Student: The target is a lasso peptide biosynthesis PqqD family chaperone from Gammaproteobacteria, or possibly one domain of it.

Target sequence: MLNINKTIKRTEGIVEVVIDGELVMMSIENGAYYGLDTVASRVWELIEKPQTIKAICEQLLEEFDVTKEQCLEDIFTFLNSMDEQKVIDIVN

Starting nanobody: QVQLQESGGGLVQPGGSLRLSCAASGTIENIPALGWYRQAPGKERELVASITSREKTIYAESVEGRFTISRDNVKNTLYLQMNSLKPEDTAMYYCRDFFRGSWGQGTQVTVSS

Modelled complex:
């Protein structure tokens, strides 16, 4: 269960490349790649080192004109899906 | 690149129901997260509902209990069942692929007596 106090870190073995000006995240283990839009790319950048969801949200609120509720909903959607794809680890 | 096409919008009375569809040009089974957003005139786009490939869902507080998001991986279609519609639900509704950032062109929902 995700909450603002959870720490998110990148799973080992995920490789980023730029293809046609877009950031693409590749999982060697899963044999898959994922294109990232502007917001998803920003979230991925913010977790270059482990970060709490609270810290991620605070930074995005400074950069984007969104409510805290909307920001958390988007972040939780991204993080839930990334966890399912095994490209992030959730650290208590 | 997956293309998304929304349909099912229209004019409906308060309390009515609509079902929106988002047809994808390719397989959605591998898309990690899909969702519906809406944008009313003069407002920012806001998340309405999202669903992961393992069917974990998130709803905006304003629609919880009234709207249901679902995905059909056989038909490669994302749905939004909208019940108990209110004038405040009037907006252009967009389907989104969260990872690739793809949006459809939108379908208008107008709730008015």

Tutor: Every structure and binding outcome here comes from a computational prediction, not a measurement.

Student: Numbering sequentially along each chain, the first mutant changes the binder by p.Glu29Tyr in CDR1 and p.Arg100Ser in CDR3. How does it fare?

Tutor: Predicted binding is greatly improved, making this the running best. Glu29 has no stable contact, whereas Tyr29 lies against the target's strand residues Val24, Tyr33 and Gly35, a plausible home for a ring. Position 100 only grazes the target either way. The binder's Asn30 also gains a backbone hydrogen bond with Tyr33, and its Arg96 a salt bridge to target Asp74. Neither change can be credited alone.

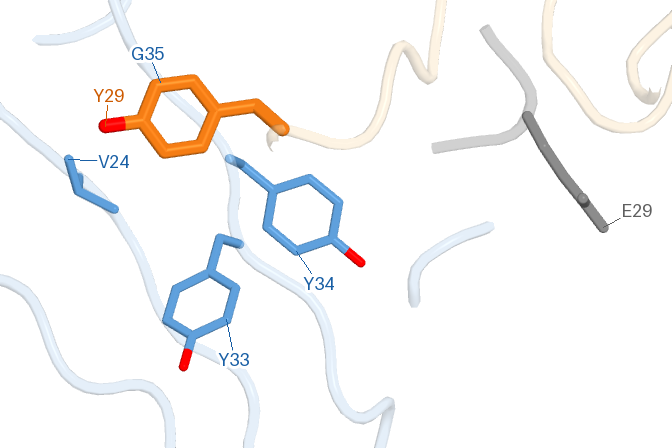
Position p.Glu29Tyr by target Val24, Tyr33, Tyr34 and Gly35, with the old binder overlaid on the new pose (old side chain gray, new orange, target blue). Throughout, dashed lines are the polar contacts of just the one model drawn; a bond that most other predictions lack is treated as absent in the text.

Student: Keeping both, what about p.Arg54Tyr in CDR2 with p.Phe98Leu in CDR3?

Tutor: The modelled interface deteriorates sharply, leaving no reliable placement. In the running best, Arg54 rests on target Glu84 and makes a backbone hydrogen bond to it, while Phe98 lies on helix residues Asp74 and Thr77. Either replacement could be responsible.

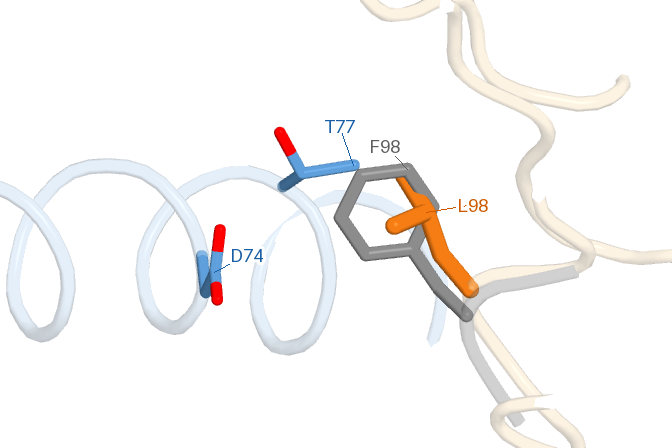
The p.Phe98Leu change near target Asp74 and Thr77, overlaid on the earlier pose.

Student: And p.Arg54Asn alone?

Tutor: It is far inferior by the score, and the binder cannot be placed with confidence. Asparagine is shorter and neutral, so arginine's reach or positive charge may matter beside the target's acidic Glu84.

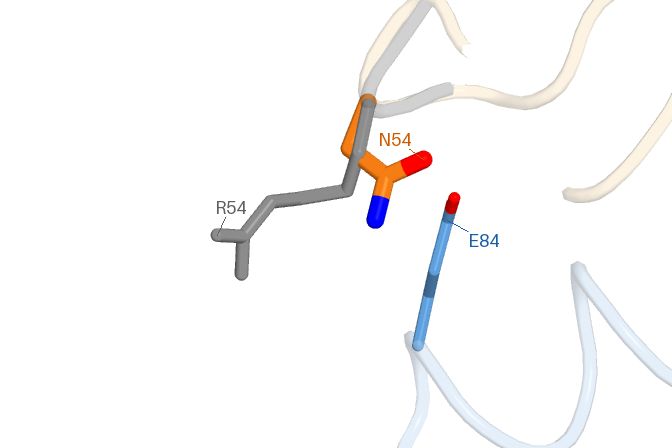
The p.Arg54Asn change near target Glu84, overlaid on the earlier pose.

Student: What does p.Ser100Asn do?

Tutor: Predicted affinity decreases steeply, again without a dependable pose. Ser100 only brushes the target's Gly35 and Asp37, so its contacts do not explain so large a loss.

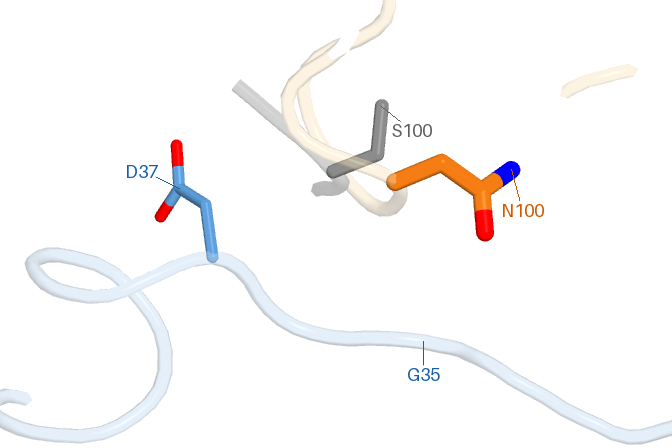
The p.Ser100Asn change with target Gly35 and Asp37.

Student: How about p.Pro32Ala in CDR1?

Tutor: The modelled interface improves, and this becomes the running best. Pro32 sits against target Tyr34 and Gln85; Ala32 keeps the Gln85 contact and adds a backbone hydrogen bond to target Ser81. Replacing proline frees a backbone NH and relaxes the loop, which may be why. The binder's Asn30 also picks up a hydrogen bond to Gln85.

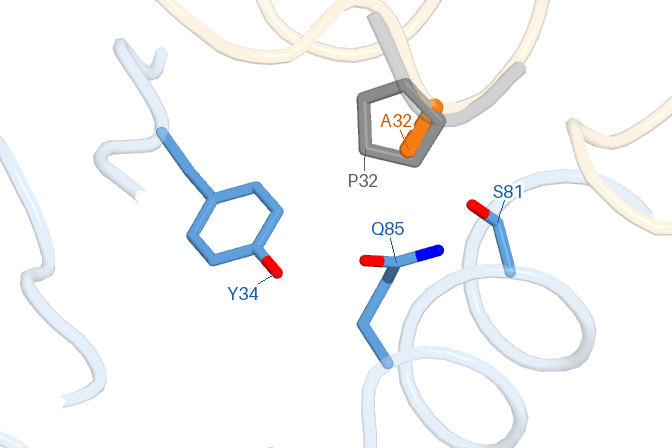
The p.Pro32Ala change with target Tyr34, Ser81 and Gln85.

Student: With Ala32 in place, what comes of p.Arg54Ser?

Tutor: Predicted binding is reduced. Ser54 retains both the packing and the backbone hydrogen bond with target Glu84, and even adds another hydrogen bond to it. The contacts therefore do not account for the drop, though losing a positive charge near that glutamate might.

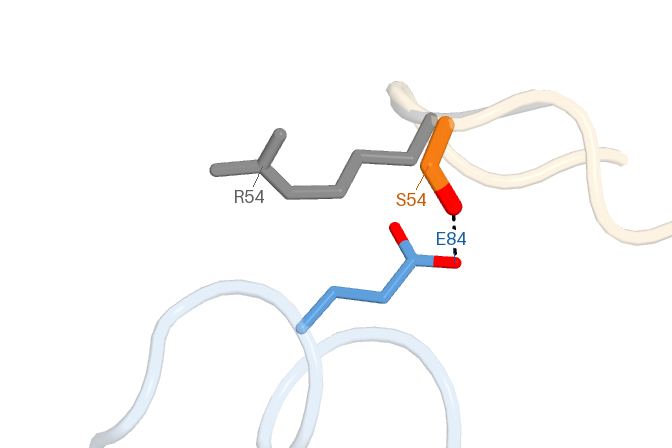
The p.Arg54Ser change with target Glu84.

Student: What if p.Phe98Leu is made by itself?

Tutor: Predicted affinity decreases greatly. Phe98 covers target Asp74 and Thr77, but Leu98 reaches only Thr77. The binder's Asn30 also trades its hydrogen bond with target Gln85 for one with the Tyr33 backbone. A flat ring seems to cover this stretch of helix better than a smaller, branched side chain.

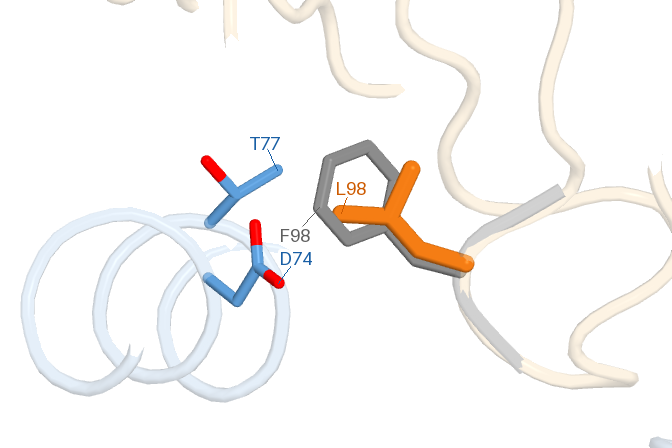
The p.Phe98Leu change with target Asp74 and Thr77.

Student: Next, p.Arg54Pro together with p.Phe99Ile in CDR3?

Tutor: That pair is much inferior by the score and yields no trustworthy pose. Phe99 nestles among target Tyr34, Leu36, Phe78, Ser81 and Met82, a largely hydrophobic pocket between strand and helix, and pairs its backbone with Asp37. Isoleucine may fill that space poorly, while proline could disturb the binder's backbone bond from position 54 to Glu84. The two effects cannot be separated.

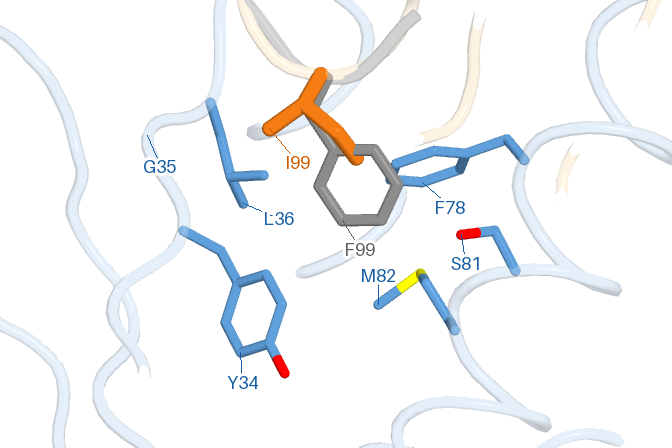
The p.Phe99Ile change among target Tyr34, Gly35, Leu36, Phe78, Ser81 and Met82, overlaid on the earlier pose.

Student: What happens with p.Ala32Ser?

Tutor: Predicted binding is strongly reduced. Ser32 hardly meets target Ser81, giving up alanine's backbone hydrogen bond there and its contact with Gln85. The binder also loses hydrogen bonds from Asn30 to Gln85 and from Ser100 to Gly35. Perhaps a hydroxyl with no good partner unsettles a spot that accommodates a methyl group.

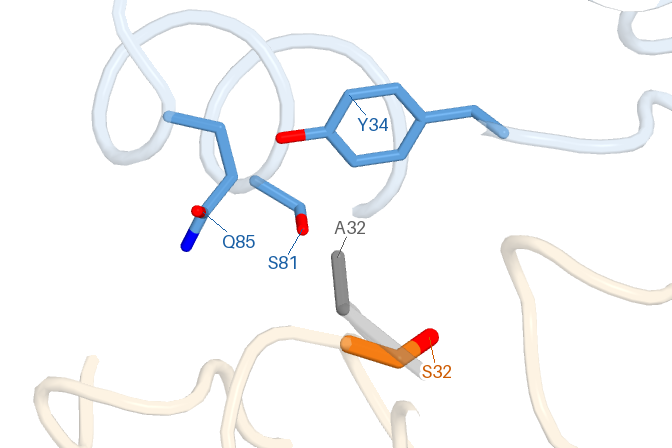
The p.Ala32Ser change with target Tyr34, Ser81 and Gln85.

Student: And p.Ser100Asn, this time in the Ala32 background?

Tutor: The modelled interface deteriorates. In this running best, Ser100 makes a backbone-to-backbone hydrogen bond with target Gly35, whereas Asn100 merely skims Gly35 and Asp37. The bond from binder Asn30 to target Gln85 also disappears. Asparagine seems a poor fit in both backgrounds.

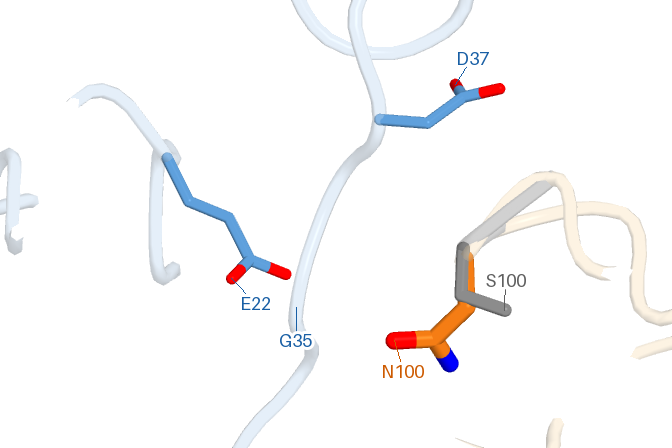
The p.Ser100Asn change with target Glu22, Gly35 and Asp37.

Student: How do p.Ser53Val and p.Ile58Trp, both in CDR2, work out?

Tutor: Together they bring a large decrease in predicted affinity. Valine lacks the hydroxyl that Ser53 can offer to target Gln85, and that hydrogen bond goes. Trp58 contacts target Glu73 instead of Phe76, exchanging a hydrophobic neighbour for a charged one. The binder's Asn30 and Ser100 lose their bonds to Gln85 and Gly35 too, so the pair may shift the whole fit.

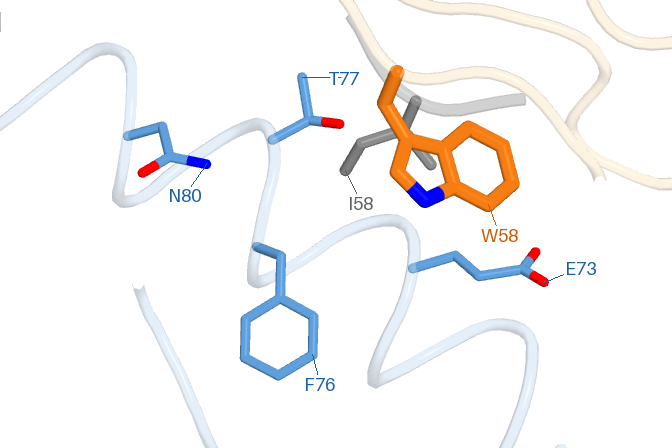
The p.Ile58Trp change with target Glu73, Phe76, Thr77 and Asn80.

Student: What about p.Ser50Arg with p.Ser53Pro, also in CDR2?

Tutor: Predicted binding is heavily reduced, and no convincing pose emerges. These serines hydrogen-bond to the target's helix, Ser50 to Thr77 and Ser53 to Gln85. Arginine may be too bulky for the first site and proline has no hydroxyl for the second, but neither is tested alone.

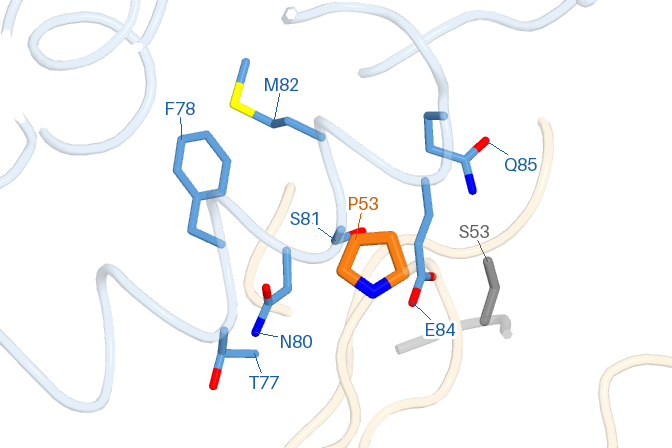
The p.Ser53Pro change near target Thr77, Ser81, Glu84 and Gln85, overlaid on the earlier pose.

Student: What does p.Phe99Trp give?

Tutor: Predicted affinity increases greatly, giving a new running best. Trp99 keeps phenylalanine's contacts with target Tyr34, Leu36, Phe78 and Met82, and the backbone bond with Asp37. It also reaches Gln85 and hydrogen-bonds to Ser81, while binder Ala32 loses its own bond to that serine. The larger indole probably fills the pocket more fully, with an NH suited to its polar edge.

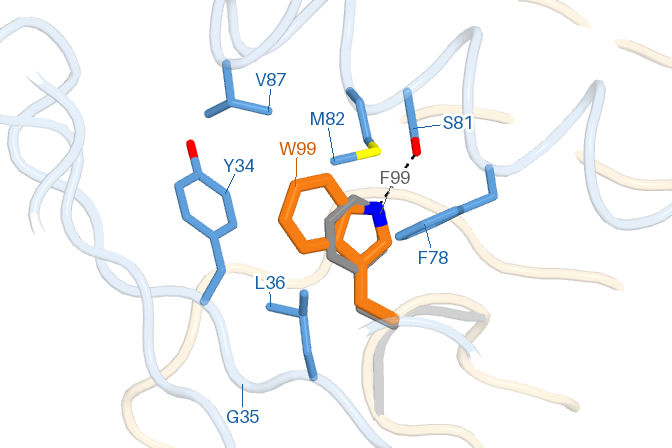
The p.Phe99Trp change among target Tyr34, Gly35, Leu36, Phe78, Ser81, Met82 and Val87.

Student: Building on Trp99, how do p.Tyr29Phe and p.Ser53Phe fare?

Tutor: The modelled interface deteriorates badly, and the binder's position becomes uncertain. Tyr29 lies across target Val24, Tyr33, Tyr34 and Gly35, and phenylalanine removes only its hydroxyl. Swapping Ser53, the partner of target Gln85, for a large ring is chemically more drastic, but that does not prove it is the cause.

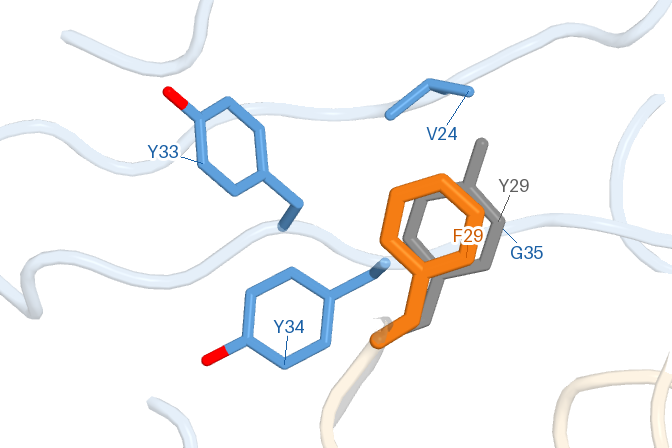
The p.Tyr29Phe change with target Val24, Tyr33, Tyr34 and Gly35.

Student: And p.Ser100Gly?

Tutor: By the score it is far inferior, with no credible pose. Glycine could in principle keep Ser100's backbone bond with target Gly35, so that contact alone is no explanation. Extra flexibility right next to the binder's Trp99 may be the cost.

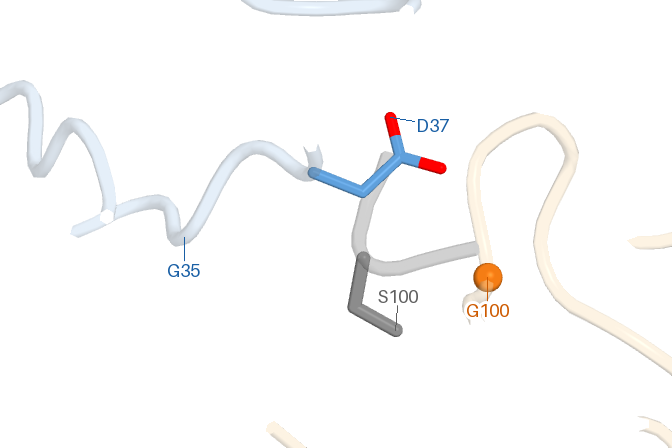
The p.Ser100Gly change near target Gly35 and Asp37, overlaid on the earlier pose.

Student: What is the result of p.Phe98Trp?

Tutor: Predicted binding is markedly reduced. Trp98 keeps the contact with target Thr77, adds one with Phe78, and replaces packing on Asp74 with a hydrogen bond to its backbone. Those contacts give no obvious reason for the loss. Since leucine also does poorly, the site may favor phenylalanine's particular size and shape.

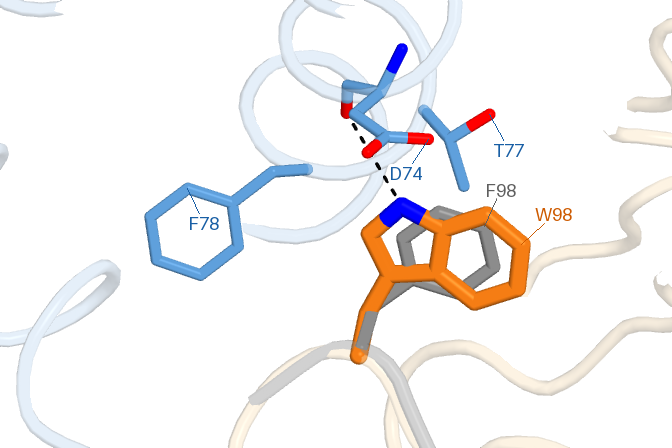
The p.Phe98Trp change with target Asp74, Thr77 and Phe78.

Student: How about p.Ser50Ala with p.Trp99Ile?

Tutor: Predicted affinity decreases sharply, and the model finds no settled arrangement. Alanine removes the hydroxyl from Ser50, which hydrogen-bonds to target Thr77. Isoleucine has neither tryptophan's broad surface for the pocket nor its NH for target Ser81. Both mutants containing Ile99 fare poorly, but each carries a second change.

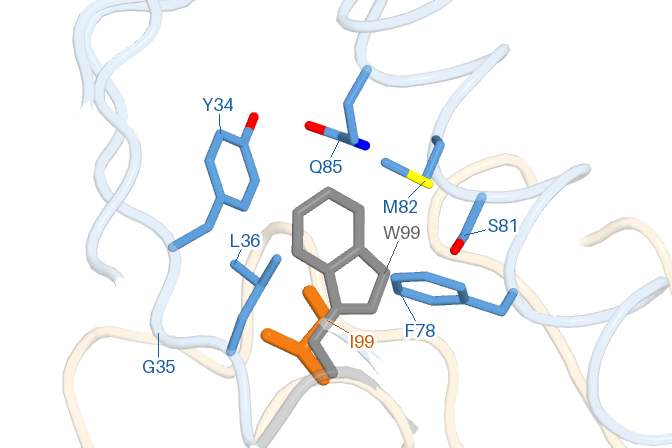
The p.Trp99Ile change among target Tyr34, Leu36, Phe78, Ser81, Met82 and Gln85, overlaid on the earlier pose.

Student: And p.Trp99Lys on its own?

Tutor: The modelled interface deteriorates severely, with no reliable pose to inspect. Lysine would put a flexible, charged chain where the indole meets target Leu36, Phe78 and Met82. This single change supports the idea that the pocket prefers a large, mostly nonpolar occupant.

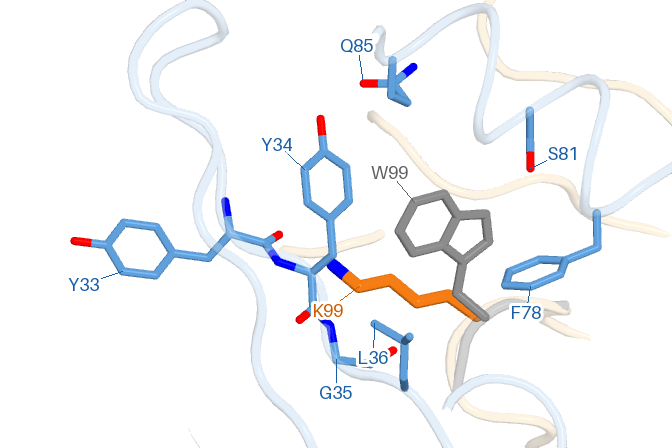
The p.Trp99Lys change among target Tyr33, Tyr34, Leu36, Phe78, Ser81 and Gln85, overlaid on the earlier pose.

Student: What about p.Asn30Phe in CDR1 with p.Ser100Leu?

Tutor: This mutant is superior by the score and becomes the running best. Phe30 preserves asparagine's backbone bond with target Tyr33 and its contact with Tyr34, and rests against Gln85 instead of hydrogen-bonding to it. Leu100 trades the backbone bond with target Gly35 for packing. The binder's Trp99 gains contact with target Met25, while its Ala32 leaves Gln85. Added nonpolar contact may outweigh the lost hydrogen bonds, though each change's share is unknown.

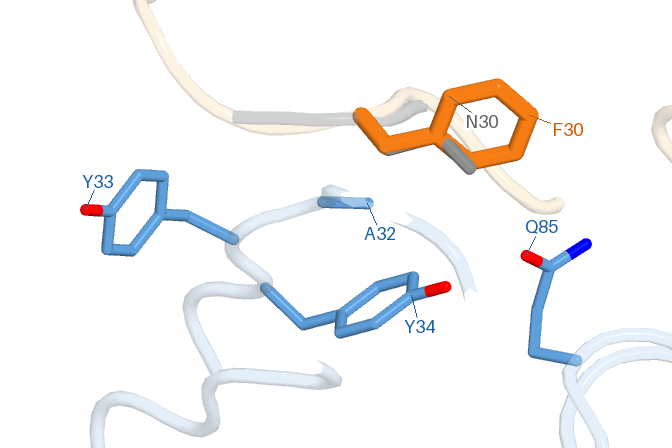
The p.Asn30Phe change with target Ala32, Tyr33, Tyr34 and Gln85.

Student: Which design is best overall?

Tutor: That last one, carrying p.Glu29Tyr, p.Asn30Phe, p.Pro32Ala, p.Phe99Trp and p.Arg100Leu relative to the start. Its predicted binding is greatly improved, and its interface is modelled with confidence.

Final sequence: QVQLQESGGGLVQPGGSLRLSCAASGTIYFIAALGWYRQAPGKERELVASITSREKTIYAESVEGRFTISRDNVKNTLYLQMNSLKPEDTAMYYCRDFWLGSWGQGTQVTVSS

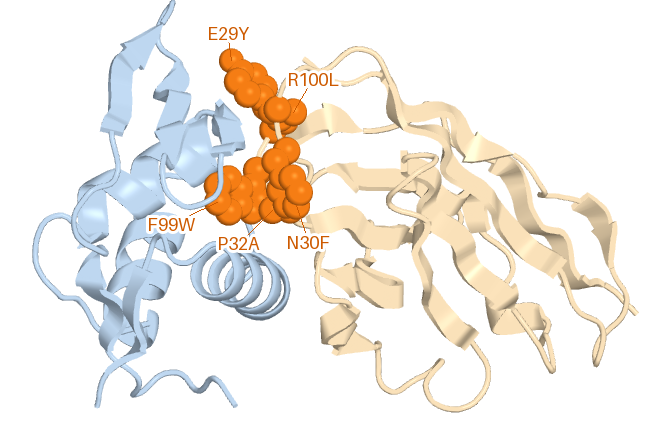
The whole final complex, target pale blue and binder pale orange, with side chains that differ from the start as orange spheres.

Student: So what does this target want from a binder?

Tutor: The predictions favor a large aromatic at binder position 99, best of all tryptophan, in the pocket formed by target Met25, Tyr34, Leu36, Phe78 and Met82, with a hydrogen bond to Ser81. They favor phenylalanine at 98 against the helix and alanine at 32. The best design also lays Tyr29, Phe30 and Leu100 along the target's strand from Tyr33 to Gly35, although each arrived in a paired change.

Along the target's helix, the predictions favor keeping the binder's Arg54 beside Glu84. The binder's Ser50, Thr52 and Ser53 supply hydrogen bonds to Thr77, Glu84 and Gln85, its Ile58 meets Phe76, and its Tyr37 and Arg96 hold Asp74.

They argue against lysine at 99, leucine or tryptophan at 98, serine at 32, asparagine or glycine at 100, and asparagine or serine at 54. Replacing Ser50 or Ser53 also looks risky, though that evidence comes only from pairs. An extra hydrogen bond is no guarantee of better predicted binding; how well the side chain fits appears to matter more.